The surface this nanobody covers is a patch of beta strands and neighbouring loops on a methyltransferase type 11 domain-containing protein from Burkholderiales. The strands offer aromatic and aliphatic side chains mixed with charged ones, while the loops add exposed backbone.

Target sequence: MAIDTLCADLADWAPPAASVDAVVLVFVHLRPALRTLVHQRLARALVPGGWLLIEAFHPEQLGRPSGGPKEADMLFTHELLRADFAGLLDEVVAWQGEVQLDEGPGHQGAGVVTRWLGRPPT

Starting nanobody: EVQLQESGGGLVQAGGSLRLSCAASGRTVSSYIIGWFRQAPGKEREFVAEIFPILDGTYYADSVKGRFTISRDNAKNTVYLQMNSLKPEDTAVYYCAAQSMSRARYQYWGQGTQVTVSS

Computed backbone of the complex, before any changes:
Amino acid sequence: MAIDTLCADLADWAPPAASVDAVVLVFVHLRPALRTLVHQRLARALVPGGWLLIEAFHPEQLGRPSGGPKEADMLFTHELLRADFAGLLDEVVAWQGEVQLDEGPGHQGAGVVTRWLGRPPT
Amino acid sequence: EVQLQESGGGLVQAGGSLRLSCAASGRTVSSYIIGWFRQAPGKEREFVAEIFPILDGTYYADSVKGRFTISRDNAKNTVYLQMNSLKPEDTAVYYCAAQSMSRARYQYWGQGTQVTVSS
């Protein structure tokens, strides 16, 4: 399967509004002001009937050897995600828990993640 | 391609309960967002409920929230709609539909099953 790739700075780039069916963010950790901006841009990029999924480290990850950001304000709670997406997406899944990570030397062993799924309002 | 077959419709008194089934074949139901829609005579088809393959996340129309429950049984390759506290305004043909995770709209539809709620 061929995959088109684009290397871009999220501060400067977003897909066009209403241009994508789905957005998936896996361990995309950003400073709070940039995070909110990027999240809102990506939500607006969804067509009606689309969806957005985030998996990222939860604050309970701090201090674990399995890696991730060392600052709490770069980690994800459901409350933070609800605030970022208020008025843009309705919450469908909000889950947090311990998972087994196997993503290379810096991401091995038990980690605590947040999983969140949202959908544009009908 | 997934094929969908609804069953379980019928006549029920107001305040009663009914369970609809959506049996899938050709593909597993666990690969799709499965939704229920309904269409009353003279009205547009409207969304009722959906279930995601991801953590069985569910989403309901406001008009059915608290009364209807969608669920999935992967062993039977079937999605259910449990309808409680039925009202005459729930009278409609109910359709099961499937949306792949890679598409923004429901692509596969069943033939529908009639639900009639008498007062």
């Amino acid at each position: 399967m061929a995959i088109d790739t684009l290397c871009a700075d999220l501060a400067d780039w977003a897909p066009p509004a209403a241009s994508v069916d789905a957005v998936v963010l896996v361990f995309v950790h950003l400073r709070p002001a940039l995070r909110t901006l990027v999240h809102q841009r990506l939500a607006r990029a969804l067509v009606p009937g689309g969806w957005l999924l985030i998996e990222a480290f939860h604050p309970e990850q701090l201090g674990r050897p399995s890696g991730g950001p060392k600052e709490a304000d770069m980690l994800f709670t459901h409350e933070l995600l609800r605030a970022d997406f208020a008025g843009l997406l309705d919450e469908v899944v909000a889950w947090q828990g311990e998972v087994q990570l196997d993503e290379g030397p810096g991401h091995q062993g038990a980690g605590v993640v947040t999983r969140w799924l949202g959908r544009p309002p009908t | 391609e997934v094929q969908l077959q609804e069953s379980g419709g019928g006549l029920v008194q107001a305040g009663g309960s009914l369970r609809l089934s959506c049996a899938a074949s050709g593909r597993t139901v666990s690969s799709y967002i499965i939704g229920w829609f309904r269409q009353a005579p003279g009205k547009e088809r409207e969304f009722v409920a959906e279930i995601f393959p991801i953590l069985d996340g569910t989403y309901y129309a406001d008009s059915v929230k608290g009364r209807f429950t969608i669920s999935r049984d992967n062993a039977k390759n079937t999605v259910y709609l449990q309808m409680n506290s039925l009202k005459p305004e729930d009278t409609a043909v109910y359709y099961c539909a499937a949306q792949s995770m890679s598409r923004a709209r429901y692509q596969y539809w069943g033939q529908g099953t009639q639900v009639t709620v008498s007062s």

Residues are numbered sequentially along each chain, without an antibody numbering scheme. Every structure and outcome here is a computed prediction, untested by experiment. Each mutant is built on, and compared with, the best design so far, called the template.

What happens when the binder's isoleucine 33 changes to leucine?

Result: The mutant scores below the template. Ile33, in CDR1, only grazes the target's Trp51 and Arg119, yet with leucine the model cannot place the binder reliably. Such light contacts do not explain the loss.

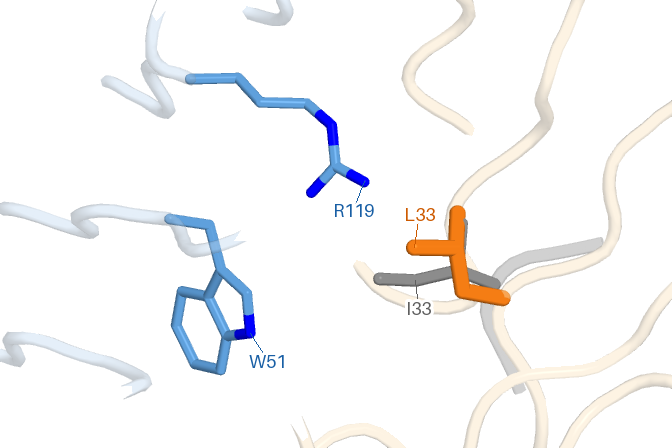
Isoleucine 33 to leucine by the target's Trp51 and Arg119, with the old side chain gray, the new one orange and target residues blue. Dashes in these pictures mark polar contacts in a single prediction; a bond that most other predictions lack is treated as absent in the text.

How does alanine 104 to histidine, in CDR3, fare?

Result: It comes out far behind in the prediction. Alanine rests against the target's Asp21, whereas histidine leaves the binding mode uncertain. A ring may be too bulky beside this loop.

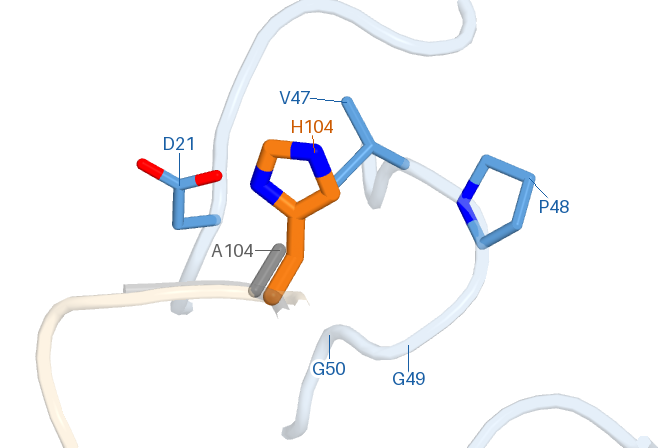
Alanine 104 to histidine near the target's Asp21 and Val47 to Gly50.

What about tyrosine 59 to leucine, in CDR2?

Result: The modelled interaction gets stronger, and this mutant becomes the template. Tyrosine hydrogen-bonds to the target's Asp90 and touches Thr122. Leucine gives up both interactions but stays against Asp90 and reaches Val92 and Arg119. The nonpolar contact with Val92 may outweigh the lost bond.

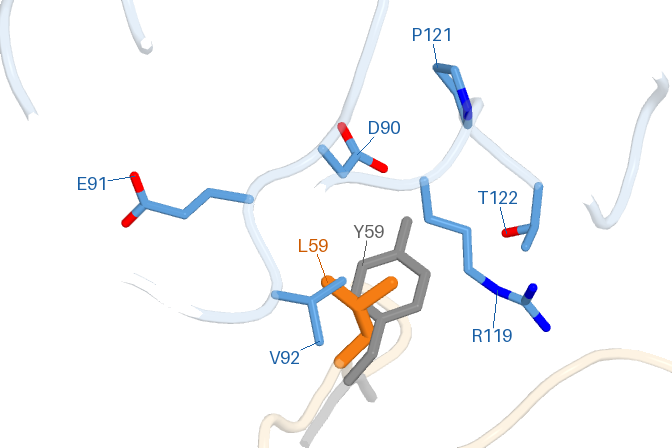
Tyrosine 59 to leucine among the target's Asp90, Val92, Arg119 and Thr122.

What does glutamine 99 to arginine do in CDR3?

Result: The mutant scores far below the template, with no dependable placement. Glutamine hydrogen-bonds to the target's Gly49 backbone and to Arg119. Arginine brings a positive charge near that target arginine, which may be hard to accommodate in this template.

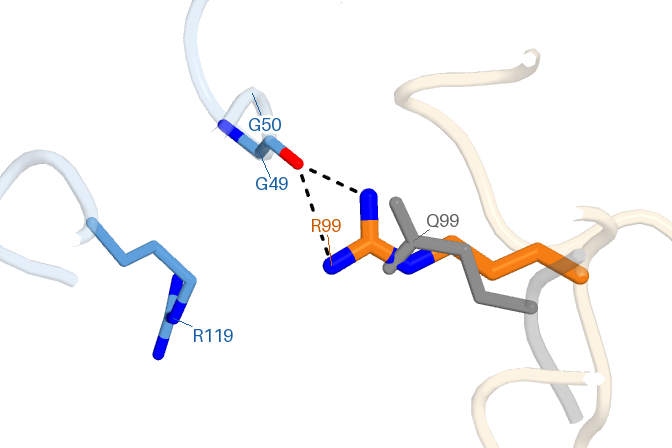
Glutamine 99 to arginine beside the target's Gly49, Gly50 and Arg119.

How do valine 29 to isoleucine, leucine 59 to tyrosine and serine 102 to glycine work together?

Result: They come out behind in the prediction. The binder's Tyr59 recovers its hydrogen bond to the target's Asp90 and its contact with Thr122, but loses Val92. Binder position 29 stays clear of the target, and 102 only brushes the target's Asp21 either way. Losing Val92 is a plausible cause, though the changes are not separated.

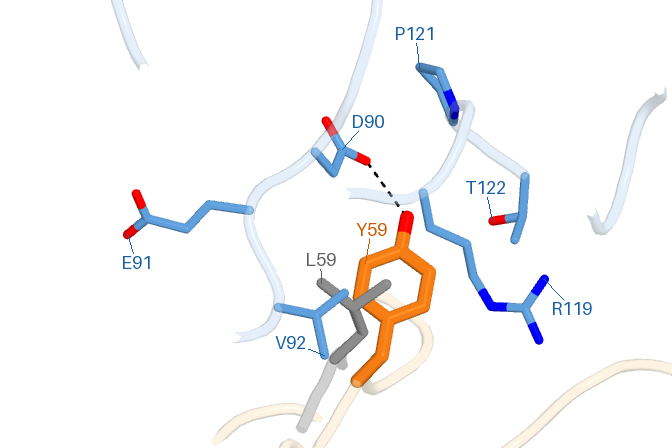
Leucine 59 to tyrosine near the target's Asp90, Val92, Arg119 and Thr122.

What follows from methionine 101 to asparagine, in CDR3?

Result: The modelled interaction gets weaker. Methionine lies against the target's Trp51 and hydrogen-bonds to it through the backbone, while asparagine keeps no lasting contact. The interface shifts: binder Ile54 meets Trp51 and binder Ser102 bonds to the target's Asp21, but binder Leu55 and Ala104 leave the target's Trp95 and Asp21, respectively. A short polar side chain seems a poor partner for tryptophan's broad ring.

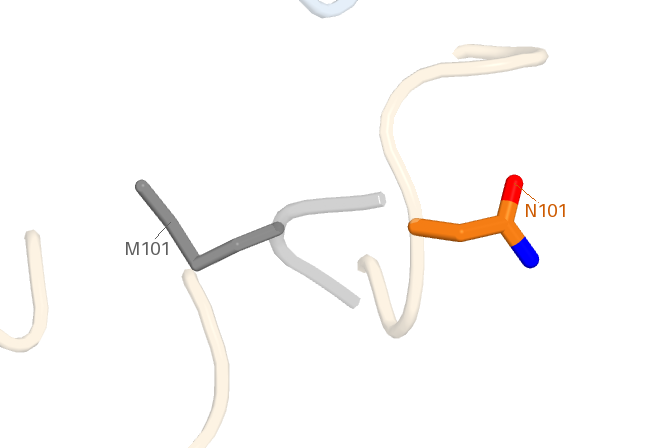
Methionine 101 to asparagine, with the old binder laid onto the new pose and no target residue close enough to draw.

What if isoleucine 54 to leucine, leucine 55 to phenylalanine and methionine 101 to tyrosine are combined?

Result: This mutant falls far behind in the prediction, and its position becomes uncertain. In the template, Ile54 touches the target's Leu117, Leu55 meets Val93, Trp95 and Arg115, and Met101 covers Trp51. Two new rings may crowd these strands, but no single change can be blamed.

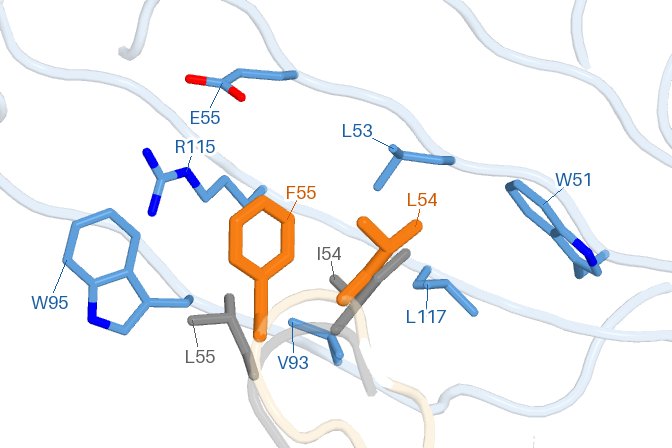
Leucine 55 to phenylalanine and isoleucine 54 to leucine near the target's Val93, Trp95, Arg115 and Leu117.

And threonine 28 to proline with leucine 59 to tyrosine and glutamine 99 to arginine?

Result: The mutant scores far above the template and replaces it, carrying all three changes forward. Binder Tyr59 now keeps the target's Val92 and Arg119 contacts while hydrogen-bonding to Asp90 and the Thr122 backbone. Binder Arg99 bonds to the target's Gly49 backbone, despite the like charge of nearby Arg119. Elsewhere in the binder, Ala104 gains a backbone hydrogen bond to the target's Asp21, while Glu50 and Phe52 lose close packing with Arg119, though Glu50 keeps its salt bridge.

Position 28 makes no lasting target contact, but proline might stiffen CDR1. Since Arg99 fared badly alone and Tyr59 lost in other company, the gain appears to depend on the combination.

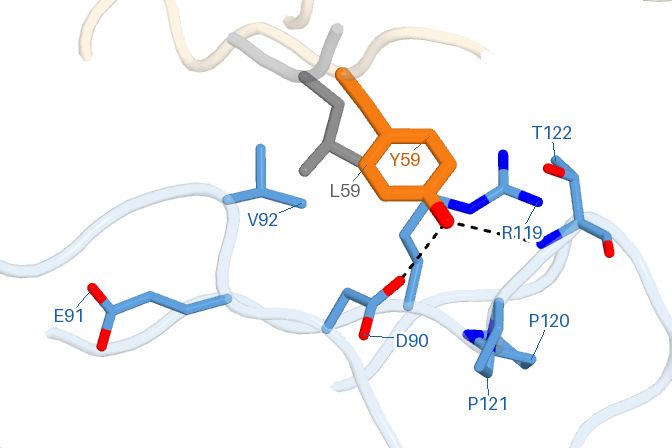
Leucine 59 to tyrosine amid the target's Asp90, Val92, Arg119 and Thr122.

Where does glutamate 50 to asparagine, in CDR2, land?

Result: It lands far below the template, without a trustworthy pose. Glutamate forms a salt bridge with the target's Arg119, which the shorter, neutral asparagine cannot do. That charge pair probably anchors the interface.

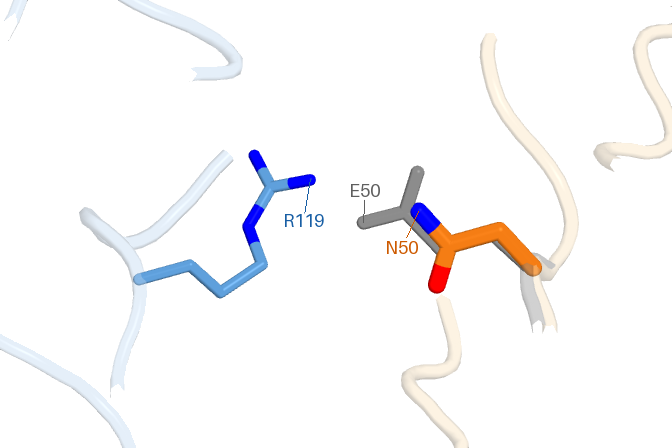
Glutamate 50 to asparagine by the target's Arg119, with the mutant laid onto the template's pose.

How does glutamate 50 to tyrosine compare?

Result: The modelled interaction gets much weaker, and again no clear binding mode emerges. An aromatic ring can stack against arginine, but here that seems no substitute for a negative charge facing the target's Arg119.

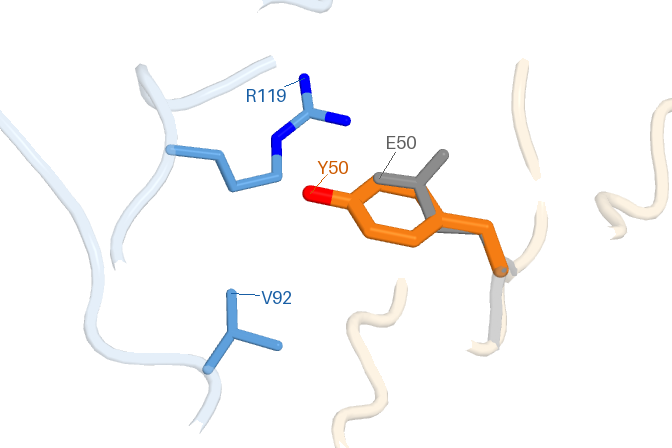
Glutamate 50 to tyrosine near the target's Val92 and Arg119, with the mutant laid onto the template's pose.

What comes of isoleucine 54 to threonine, tyrosine 59 to tryptophan and serine 102 to isoleucine?

Result: The trio scores far below the template. Binder Trp59 still touches the target's Arg119 and Thr122, but loses Asp90, Val92 and both of tyrosine's hydrogen bonds. The binder's framework residue Phe47 also parts from Thr122. Binder positions 54 and 102 remain marginal contacts, so tryptophan is the likeliest cause, though it is not tested alone.

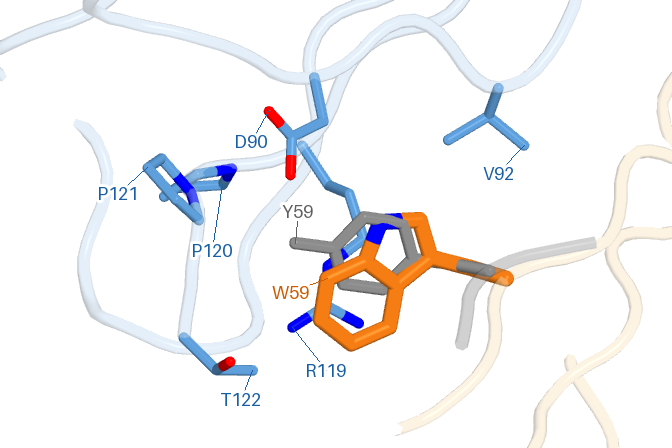
Tyrosine 59 to tryptophan near the target's Asp90, Val92, Arg119 and Thr122.

What about phenylalanine 52 to tyrosine, glycine 57 to alanine and methionine 101 to tyrosine?

Result: The mutant comes out far behind in the prediction, with no settled placement. The template's Phe52 nestles among the target's Trp51, Val92 and Leu117, its Gly57 skims Val92 and Val93, and its Met101 meets Trp51. Each change adds bulk, and a hydroxyl at 52 may suit its greasy surroundings poorly, but their individual effects are unknown.

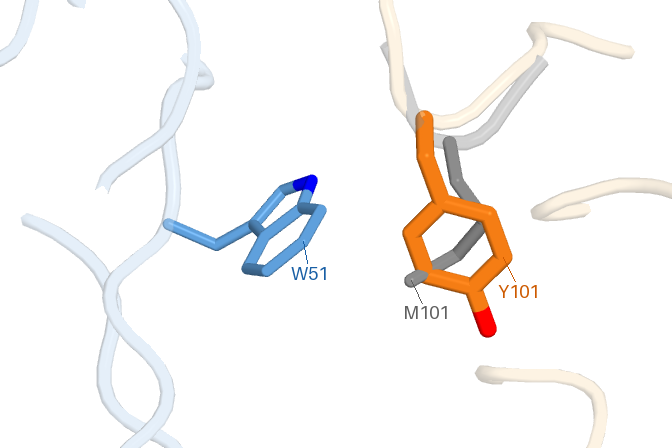
Methionine 101 to tyrosine by the target's Trp51, with the mutant laid onto the template's pose.

What does valine 29 to isoleucine do by itself?

Result: It scores level with the template, which is kept. Neither side chain at this CDR1 position makes lasting contact with the target, so an extra carbon probably matters little.

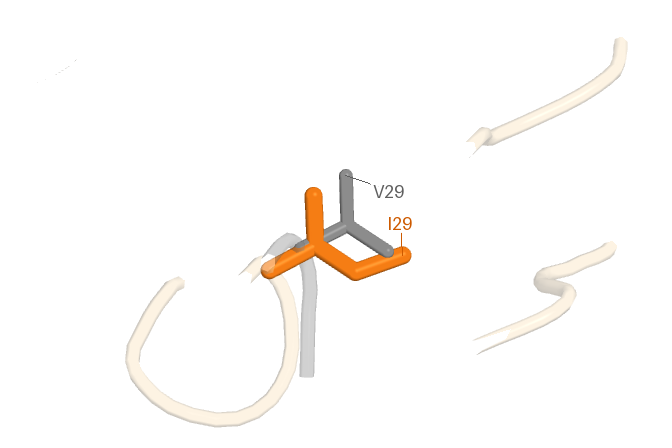
Valine 29 to isoleucine, with no target residue close enough to draw.

How about arginine 103 to lysine, in CDR3?

Result: The modelled interaction is essentially unchanged, and the template stays. Both residues are positive, and both only brush the target's Asp21.

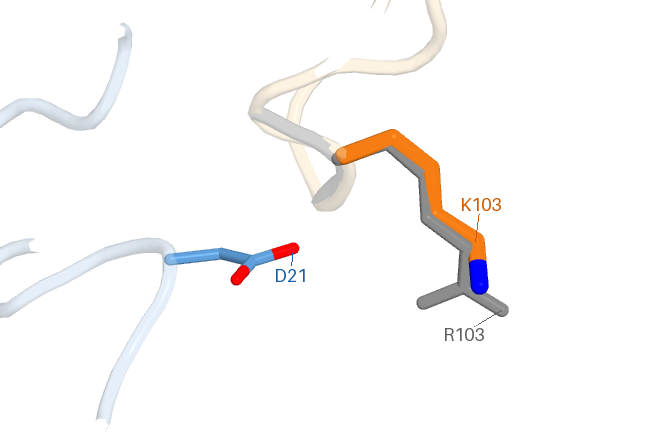
Arginine 103 to lysine near the target's Asp21.

What happens with glutamate 50 to arginine, isoleucine 54 to leucine and serine 102 to asparagine?

Result: The mutant scores far below the template and cannot be placed reliably. Binder residues 54 and 102 had only light contacts, whereas the change at 50 swaps the salt bridge to the target's Arg119 for a like charge. That is the probable cause, given the single changes there, although the other two may contribute.

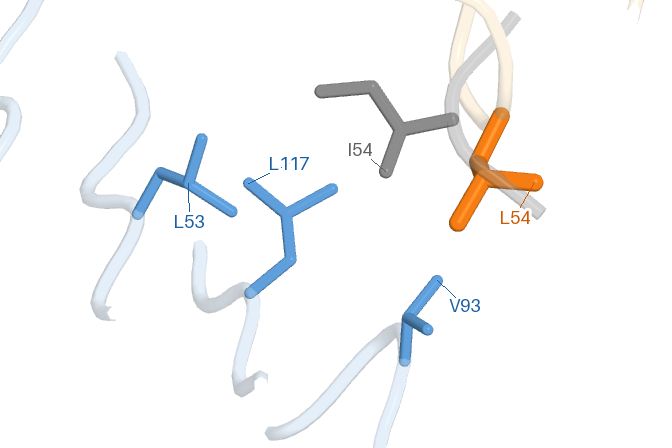
Isoleucine 54 to leucine near the target's Leu53, Val93 and Leu117.

How does alanine 104 to serine turn out?

Result: It comes out behind in the prediction. Alanine sits against the target's Asp21 and Gly49, with a backbone hydrogen bond to Asp21. Serine keeps Gly49 and forms its own bond to Asp21, but loses the backbone bond and close packing there. Even a hydroxyl seems to disturb the fit.

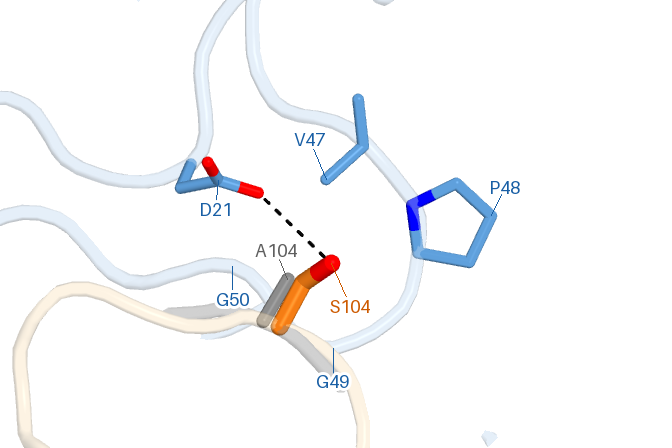
Alanine 104 to serine beside the target's Asp21 and Val47 to Gly50.

And alanine 104 to valine?

Result: The modelled interaction gets much weaker. Valine touches the target's Asp21 and Gly49 and adds Val47, but the backbone hydrogen bond disappears. Together with histidine and serine, this suggests that the site has little room beyond a methyl group.

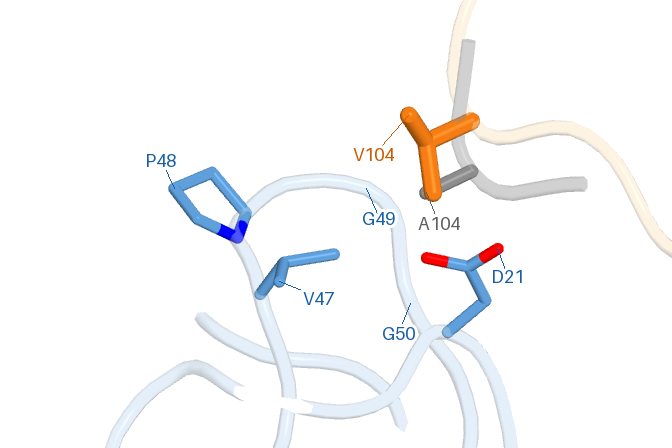
Alanine 104 to valine beside the target's Asp21, Val47 and Gly49.

What does serine 102 to aspartate bring?

Result: The mutant roughly ties with the template, which is retained. Either residue only skirts the target's Asp21, apparently too loosely for the added negative charge to matter.

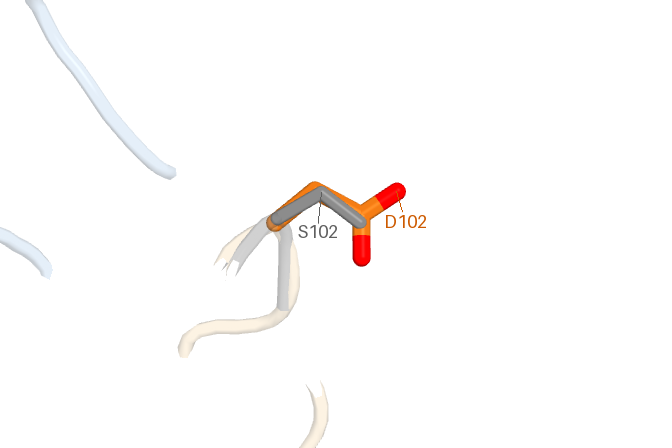
Serine 102 to aspartate, with no target residue close enough to draw.

The best design overall is the mutant that introduced proline 28. With Tyr59 restored, it differs from the start only by threonine 28 to proline and glutamine 99 to arginine. It scores far above the starting nanobody, and its predicted interface is confident.

Final nanobody: EVQLQESGGGLVQAGGSLRLSCAASGRPVSSYIIGWFRQAPGKEREFVAEIFPILDGTYYADSVKGRFTISRDNAKNTVYLQMNSLKPEDTAVYYCAARSMSRARYQYWGQGTQVTVSS

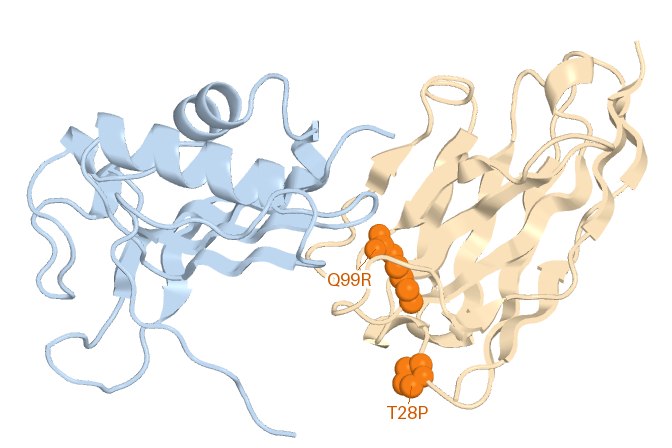
The final complex, with the target pale blue, the binder pale orange and side chains that differ from the start as orange spheres.

For this target, the predictions favor a negative charge at binder position 50, facing the target's Arg119. Around it they favor nonpolar cover for the strands: binder Phe52 against Trp51, Val92 and Leu117, binder Leu55 against Val93 and Trp95, and binder Met101 against Trp51. Position 59 does best when it reaches the target's Val92, as leucine does, or as tyrosine does in the best design while also bonding to Asp90 and Thr122. Binder Arg99 holds the target's Gly49 backbone, but is favored only in company with Pro28 and Tyr59. Position 104 prefers alanine, small enough to let its backbone bond to the target's Asp21.

The predictions disfavor removing the charge at binder position 50, enlarging 104, or placing asparagine at 101 or leucine at 33. Combinations that add larger aromatic side chains at 52, 55, 59 or 101 also fare poorly. Binder positions 29, 102 and 103 tolerate the single changes tried, with no predicted gain.